# Editing a helical minibinder against a STAS-like domain protein

The starting design is a 69-residue minibinder with three helices. It rests helices 1 and 3 against its target, a STAS-like domain-containing protein from Rhodanobacteraceae, of which the sequence here may be a single domain.

Target sequence: MTSNFTINIAQDFSDVPSGRFPEDGPFNGQLFRERFLVPVLKRSEVVDVVLDNAEGYGSSFLEEAFAGLVRVNHFKKDFLKKHLHLMAKTVVARHYKSVIEGLIEKAKPDSSVTSQSRSE

Starting binder: QHFFSPEMEEVLKIFENALKSKGMKPRKRKYIIKRLKEEIEELEKEDGDSPPSHIRLVKFYKELVRENQ

A model of the two together, with the target as the first chain:
């Protein structure tokens, strides 16, 4: 079992992460995804993300940071289940964990070079 | 100047724009940016564009903002 890199969002990033892109503010979802999560995941390493003790998470932040892993970076959902560990102890943090898991499950790659619109 | 990775330059620009949006006076903004550049310089010598380096940079930014409000 390898040692995991741990990111505590409230402590290591922001206790009020919000917004999607840099234009929305410094503690946005794109920054968190690209600078904190992707480098670990690209090495096929495990990242533990602690959700506890934030004042709150903006919905655009969560979608960009986590669903963006599938939508933008094309990580497979099964890969993320094994390498992205959401740690939540409080009731509020567990709620956000459930929200993030749902966002990841619904996400689709934004690759549409070959139209598959007629697949169903 | 010429020793920052594109990734660190983008983070620095994000922080500079955030300071402008807060209405921080130009002198304070310039001082904070100078200190951030010095920290990036040290991080680039070690492990540059890595999650530990970005965590350190974010924490340093927050300290500088708090100290210079």
């Amino acid at each position: 079992m390898t040692s995991n890199f741990t990111i505590n969002i409230a402590q290591d990033f922001s206790d009020v992460p919000s917004g999607r892109f840099p234009e929305d503010g410094p503690f946005n979802g794109q920054l968190f995804r690209e600078r904190f999560l992707v480098p670990v995941l690209k090495r096929s390493e495990v990242v533990d993300v602690v959700l506890d003790n934030a004042e709150g998470y903006g919905s655009s932040f969560l979608e960009e940071a986590f669903a963006g892993l599938v939508r933008v970076n094309h990580f497979k959902k099964d890969f993320l289940k094994k390498h992205l560990h959401l740690m939540a102890k409080t009731v509020v943090a567990r709620h956000y964990k459930s929200v993030i898991e749902g966002l990841i499950e619904k996400a689709k790659p934004d690759s549409s070079v070959t139209s598959q619109s007629r697949s169903e | 100047q010429h020793f920052f990775s594109p990734e660190m330059e983008e983070v620095l620009k994000i922080f500079e724009n955030a300071l402008k949006s807060k209405g921080m006076k130009p002198r304070k903004r310039k001082y904070i940016i100078k200190r951030l550049k010095e920290e990036i310089e040290e991080l680039e010598k070690e492990d540059g564009d890595s999650p530990p380096s970005h965590i350190r940079l974010v924490k340093f930014y927050k300290e500088l903002v708090r100290e210079n409000q």

On binder helix 1, E7 and V11 lean on target R35, I14 touches target P22 and P26, and F15 and A18 also meet that P26. Binder D49, in a loop, forms a salt bridge with target R35. Helix 3 covers a largely aromatic surface that includes target F5, F13, F27 and F36. Near its far end, binder K59 forms a salt bridge with target D12, and binder K62 hydrogen-bonds to the backbone of target F13.

The structures and binding effects here are computed, so treat them as plausible estimates rather than measurements. Each trial edits the current lead, meaning the best design so far.

## Helix 3 against the target's phenylalanines

Trial 1 combines I55R and Y61I, and predicted affinity decreases sharply. In the current lead, binder I55 sits against target F5, D12 and F36, while binder Y61 lies on target F27. The variant cannot be placed reliably, so its new contacts are unknown. A bulky charged group among phenylalanines could be costly, as could the loss of an aromatic partner for F27, but the trial cannot separate the two.

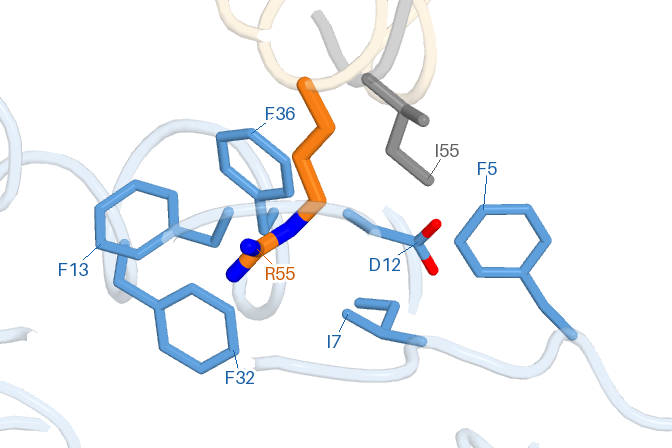
I55R with the variant laid onto the earlier pose, showing the old side chain in gray, the new one in orange and target residues, including F5, D12 and F36, in blue. Here and below, any dashes link polar atoms that lie close in one sampled model; the discussion ignores those that don't recur across predictions.

Trial 2 makes I55Y alone, and the modelled interaction gets much weaker. The isoleucine's fit against target F5, D12 and F36 gives way to an uncertain binding arrangement. An aromatic neighbourhood does not always welcome another ring, and tyrosine may be too wide and rigid for this spot.

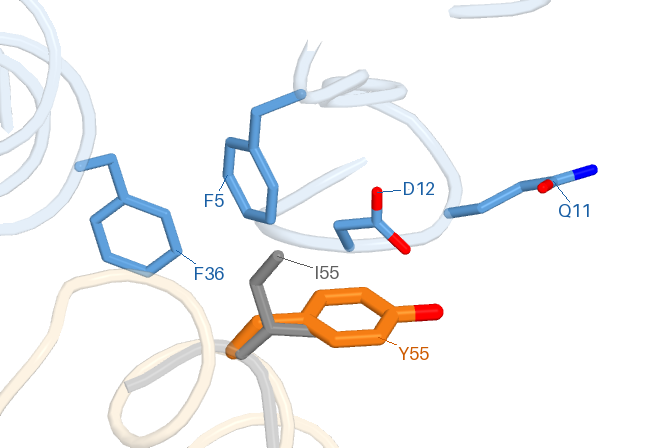
I55Y overlaid on the earlier pose, with target F5, Q11, D12 and F36.

## Around target P26 and R35

With I14F and A18S in trial 3, predicted affinity falls steeply. Both original helix 1 residues touch target P26, and I14 also reaches target P22. No dependable pose emerges for the variant. Proline rings offer compact nonpolar surfaces, which might suit either the larger phenylalanine or the more polar serine poorly.

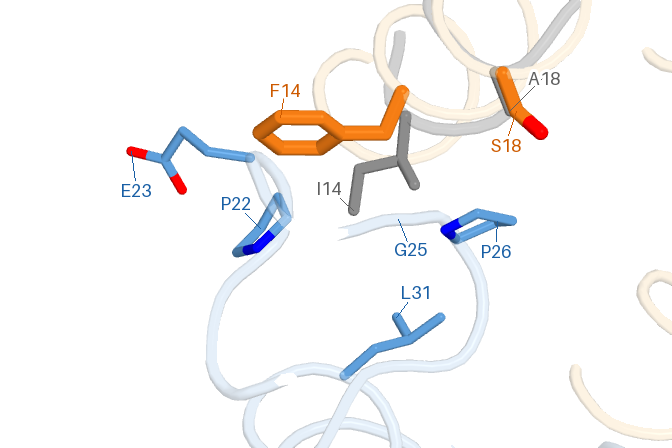
I14F and A18S superimposed on the earlier pose, near target P22, P26 and L31.

Trial 4 brings together I33L, I40E and D49N, and the modelled interaction becomes far weaker. Binder I33 and I40 belong to helix 2 and have no lasting contact with the target, whereas D49 pairs with target R35. The variant's placement is unresolved. Asparagine cannot keep the salt bridge, but a charge in place of I40 could also disturb the binder's own fold, so no single edit takes the blame.

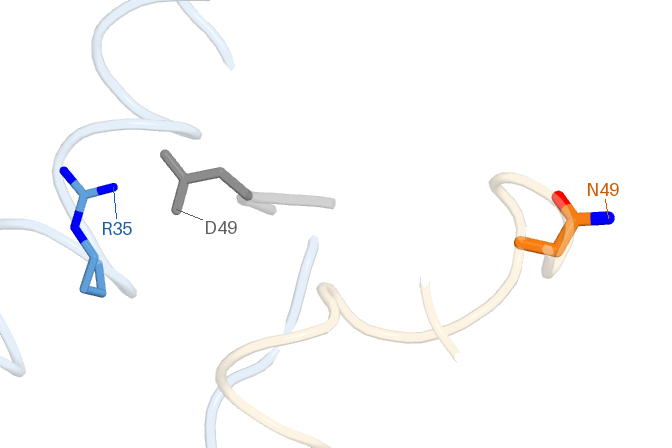
D49N laid onto the earlier pose, beside target R35.

E7F, in trial 5, greatly decreases predicted affinity. The helix 1 glutamate rests against target R35, and with phenylalanine there the binder has no trustworthy pose. Although E7 forms no modelled salt bridge, its negative charge may complement the arginine in a way a neutral ring cannot. The starting design is still the current lead.

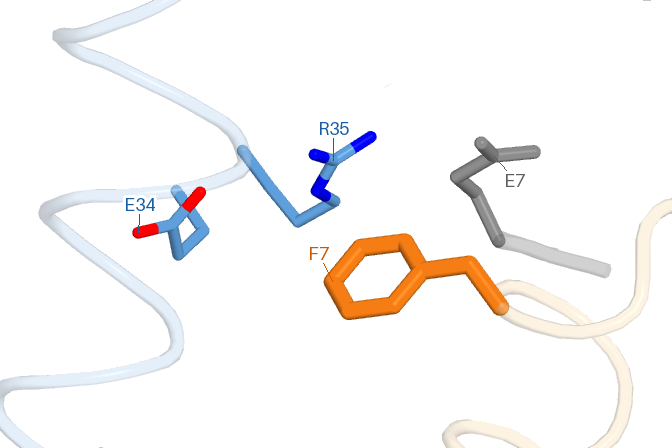
E7F overlaid on the earlier pose, with target E34 and R35.

## The patches at target F5 and P22

Trial 6 makes P52R, and the modelled interaction gets stronger. This position, near the start of helix 3, touches target F5 as either proline or arginine. Arginine's long side chain can lie along an aromatic ring, but the unchanged contact does not explain the gain. P52R is carried forward.

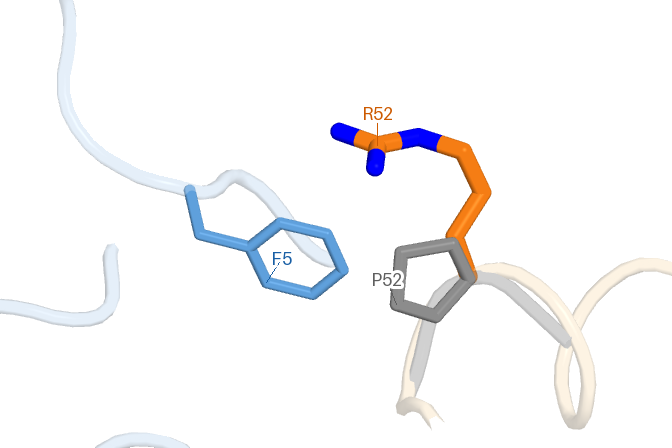
P52R next to target F5.

Predicted affinity drops heavily when trial 7 pairs I14W with I55V. Binder I14 normally meets target P22 and P26, and binder I55 meets target F5, D12 and F36. Neither replacement can be located with confidence. Tryptophan may crowd the prolines, or valine may leave a gap beside the phenylalanines, or both.

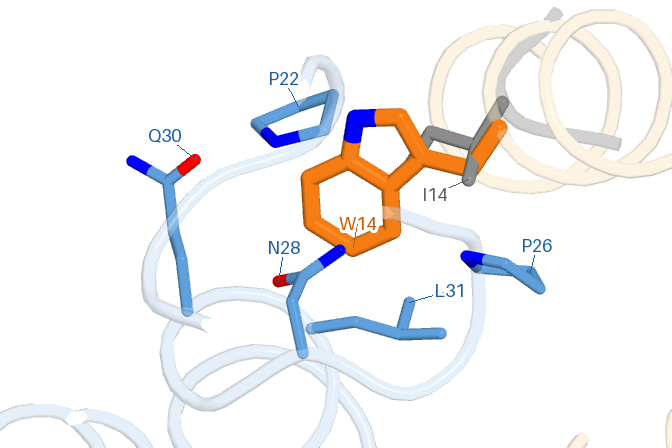
I14W among target P22, P26, N28, Q30 and L31.

Trial 8 tries I14V by itself, and predicted affinity decreases. Valine still touches target P22 and P26. It keeps isoleucine's branched, nonpolar character but is one carbon smaller, so it probably covers the rings less fully. The current lead keeps I14.

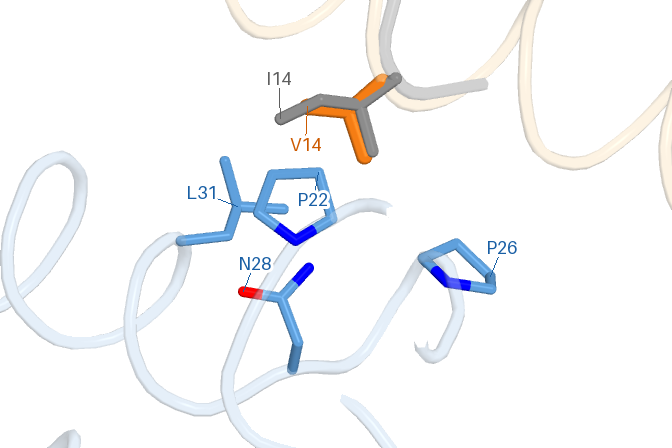
I14V with target P22, P26, N28 and L31.

## Target R35 and the backbone around target D12

Trial 9 introduces H54F and K62R on helix 3, and predicted affinity increases. Binder F54 lies against target R35 and F36, as the histidine does, but offers a more hydrophobic ring. At binder position 62, lysine hydrogen-bonds to the backbone of target F13 and touches target F27. Arginine keeps those contacts, adds hydrogen bonds to the backbone of target A10 and Q11, and also rests on F13.

Arginine's broad guanidinium group can donate to several carbonyls at once, which plausibly suits the end of this short target helix. Neither edit is tested alone, so the credit cannot be divided. Both join the current lead.

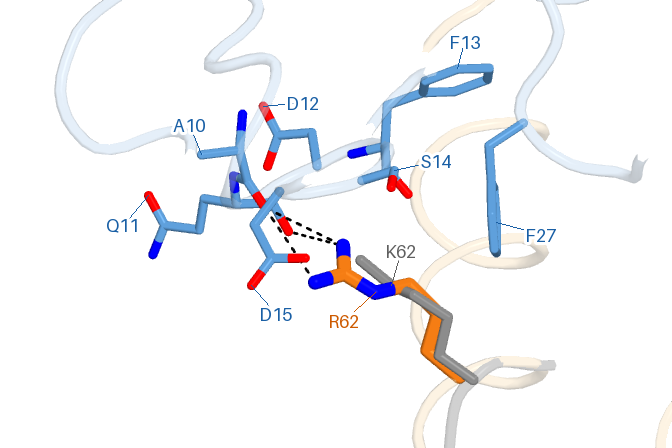
K62R beside target A10 through D15 and F27.

After E7Y in trial 10, the modelled interaction is much weaker. Tyrosine still touches target R35. Elsewhere, binder F54 picks up target L31, while binder V58 loses a contact that the current lead makes with target F27. Taken with E7F, this suggests that merely touching R35 is not enough, and that the glutamate's charge or slimmer shape matters.

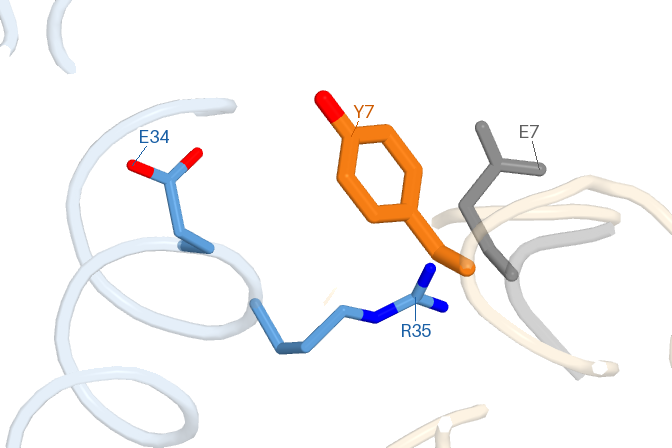
E7Y next to target E34 and R35.

Trial 11, I55K, leaves predicted affinity about the same. Lysine retains the contacts with target F5, D12 and F36, reaches target I7, hydrogen-bonds to the backbone of target T6 and forms a salt bridge with D12. Binder E7 also gains a backbone hydrogen bond with target R35, and binder F54 meets target L31, but binder V58 comes away from target F27 and F36.

The new polar bonds may only repay the lost packing and the cost of partly burying a charge. Position 55 evidently tolerates a slender, flexible chain better than tyrosine, but I55 stays.

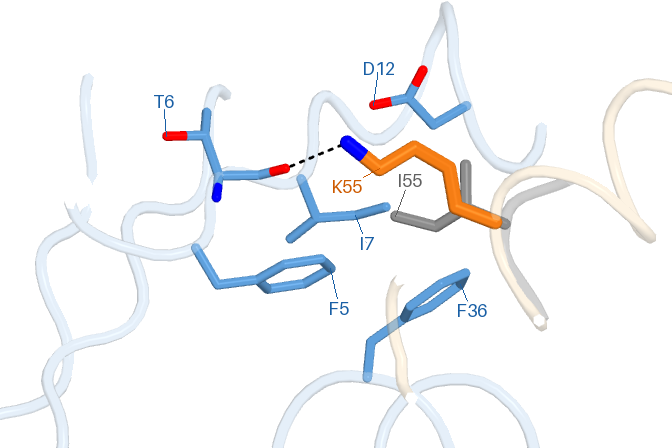
I55K with target F5, T6, I7, D12 and F36.

Trial 12 combines E7K, R52F and R62K, and predicted affinity decreases by a wide margin. Binder K7 still touches target R35, now putting like charges together, and binder F52 still touches target F5. Binder K62 gives up the backbone bonds to target A10 and Q11 and the packing on F13, while binder V58 loses target F27 and F36. Repulsion and the reduced hydrogen bonding are both plausible causes, though neither is isolated.

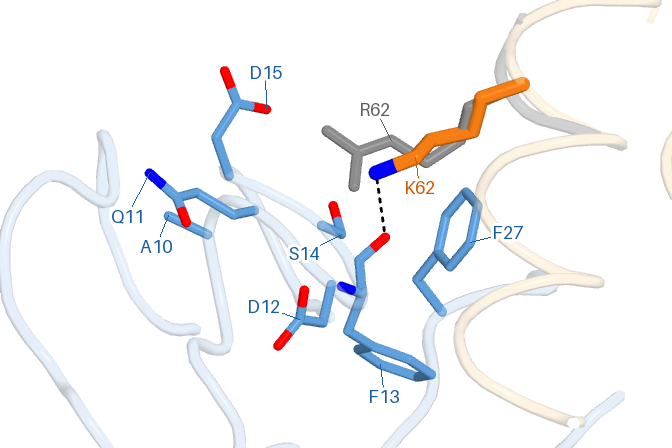
R62K beside target A10 through D15 and F27.

## In and around the contact face

K28T in trial 13 makes no appreciable difference to the modelled interaction. Neither lysine nor threonine at this helix 2 position engages the target consistently, so the charge seems to matter little to the interface. The edit is not kept.

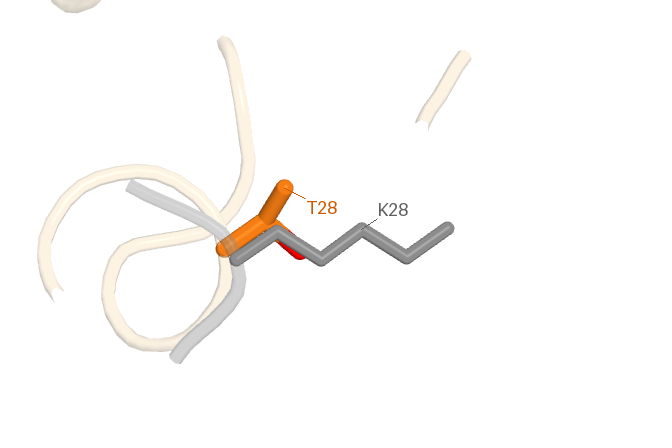
K28T, with no target residue close enough to draw.

Trial 14 pairs M8F with A18S, and predicted affinity holds roughly steady. Binder position 8 has no regular target partner before or after, and serine 18 touches target P26 just as alanine does. Serine is apparently small enough to fit, which points toward I14F as the likelier problem in trial 3, although the surrounding sequence differs. Neither edit is adopted.

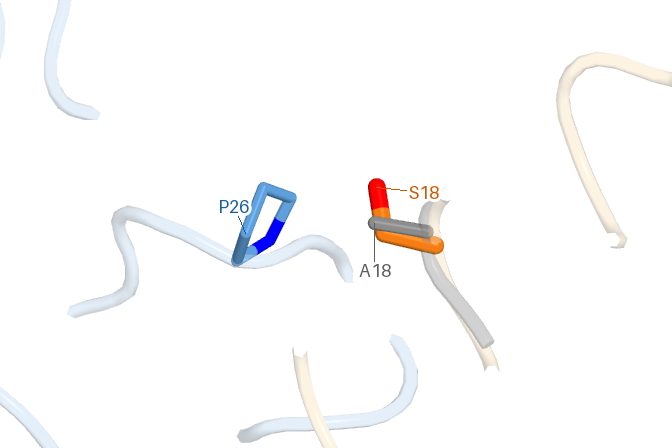
A18S against target P26.

With V58F in trial 15, the modelled interaction is about as strong as before. The helix 3 valine touches target F13, F27 and F36. Phenylalanine keeps these and adds target L31, which binder I14 now reaches too. The extra contact brings no clear benefit, perhaps because valine already covers this hydrophobic patch adequately. V58 remains.

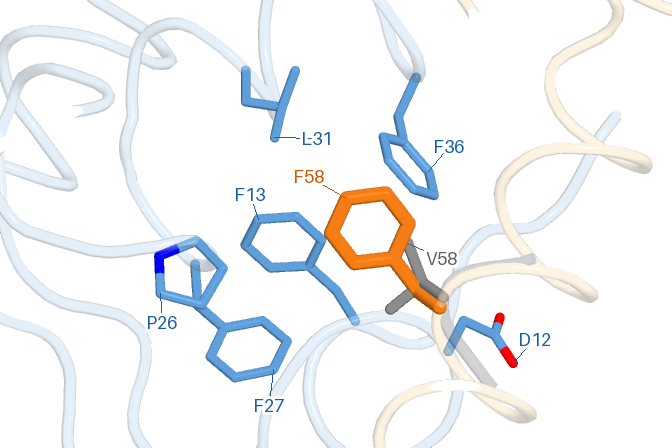
V58F among target residues including F13, F27, L31 and F36.

Trial 16 makes E10L, and predicted affinity decreases sharply. This helix 1 glutamate only grazes target Q30, and leucine has no persistent target contact. So faint a contact does not explain so large a loss. An effect on overall charge or on the binder's own helix is possible.

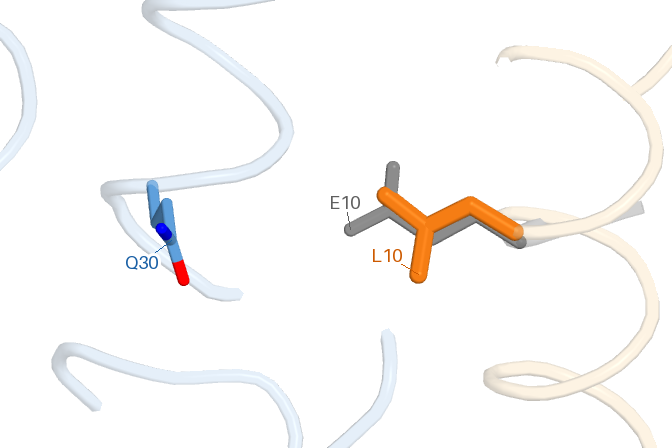
E10L near target Q30.

## The binder's loops and supporting positions

Trial 17 makes H2N, D49N and R52P, and the modelled interaction gets stronger. Binder loop positions 2 and 49 have no stable target contact before or after, since the original salt bridge from D49 to target R35 is already absent in the current lead. The restored P52 touches target F5, as the arginine does.

The contacts leave this gain unexplained. Proline often suits the first turn of a helix, yet replacing it helps in trial 6, so the reversion cannot simply be credited. D49N, also part of trial 4, is at least acceptable in this setting. All three edits are carried forward.

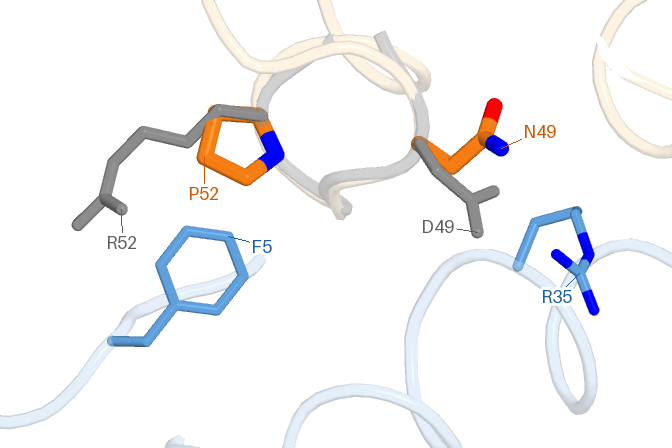
R52P and D49N with target F5 and R35.

Trial 18 tests M8F alone, and predicted affinity is essentially unchanged. Neither side chain at this helix 1 position keeps contact with the target. In line with trial 14, one large hydrophobic residue seems able to stand in for the other, and the current lead retains M8.

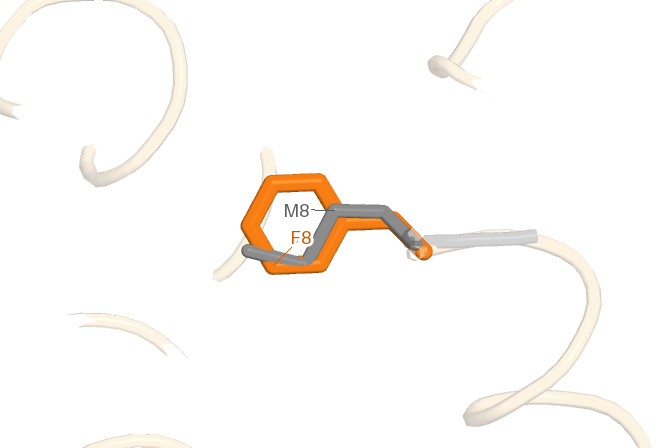
M8F, with no target residue within drawing range.

In trial 19, the binder edits K22L, P26K and S53A weaken the modelled interaction. They fall in helices 1, 2 and 3 respectively, and none of these positions holds a target contact before or after. The cause may lie in how the binder's helices start, end or fit together, but the contacts cannot say. The edits are dropped.

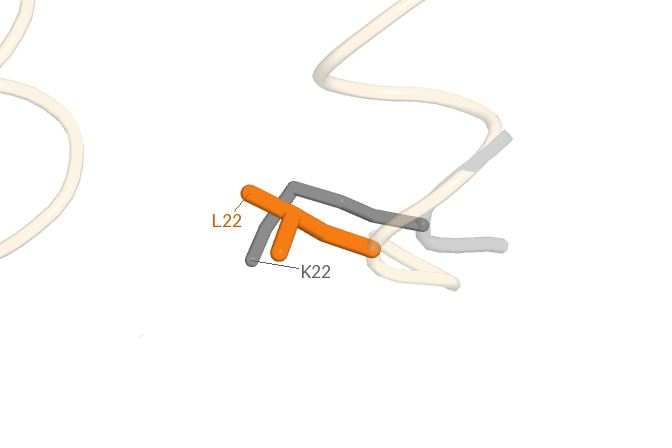
K22L, with no target residue near enough to show.

## The whole interface

The best design overall comes from trial 17. It differs from the start by H2N, D49N, H54F and K62R, with position 52 back at proline. Its predicted affinity is far higher than the starting design's, and its interface is modelled with confidence.

Final binder: QNFFSPEMEEVLKIFENALKSKGMKPRKRKYIIKRLKEEIEELEKEDGNSPPSFIRLVKFYRELVRENQ

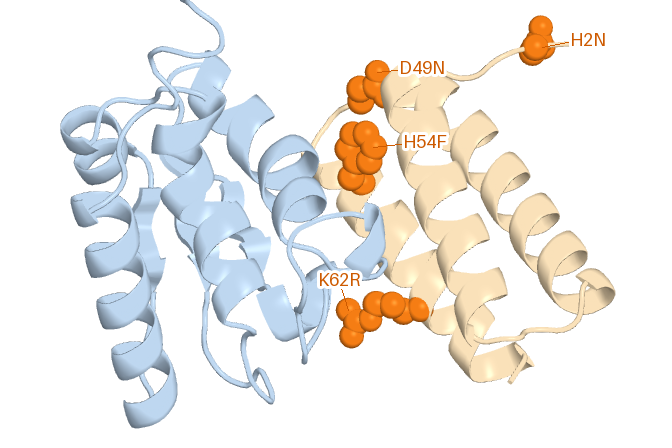
The final complex, with the target in pale blue, the binder in pale orange and the side chains that differ from the start as orange spheres.

The predictions favor a hydrophobic face on binder helix 3, made of P51, P52, F54, I55, V58 and Y61, over target F5, F13, F27 and F36. Binder position 52 also accepts arginine, while lysine at 55 and phenylalanine at 58 are tolerated without gain. Beside this face, binder K59 pairs with target D12, and binder R62 bonds to the backbone of target A10, Q11 and F13. The evidence supports F54 and R62 as a pair.

On helix 1, the predictions favor isoleucine at 14 against target P22 and P26, a small residue at 18, glutamate at 7 beside target R35, and glutamate over leucine at 10. They argue against aromatic residues at 7, tyrosine at 55 and valine at 14. Large rings at 14 and lysine at 7 also look worth avoiding, though they appear only alongside other edits.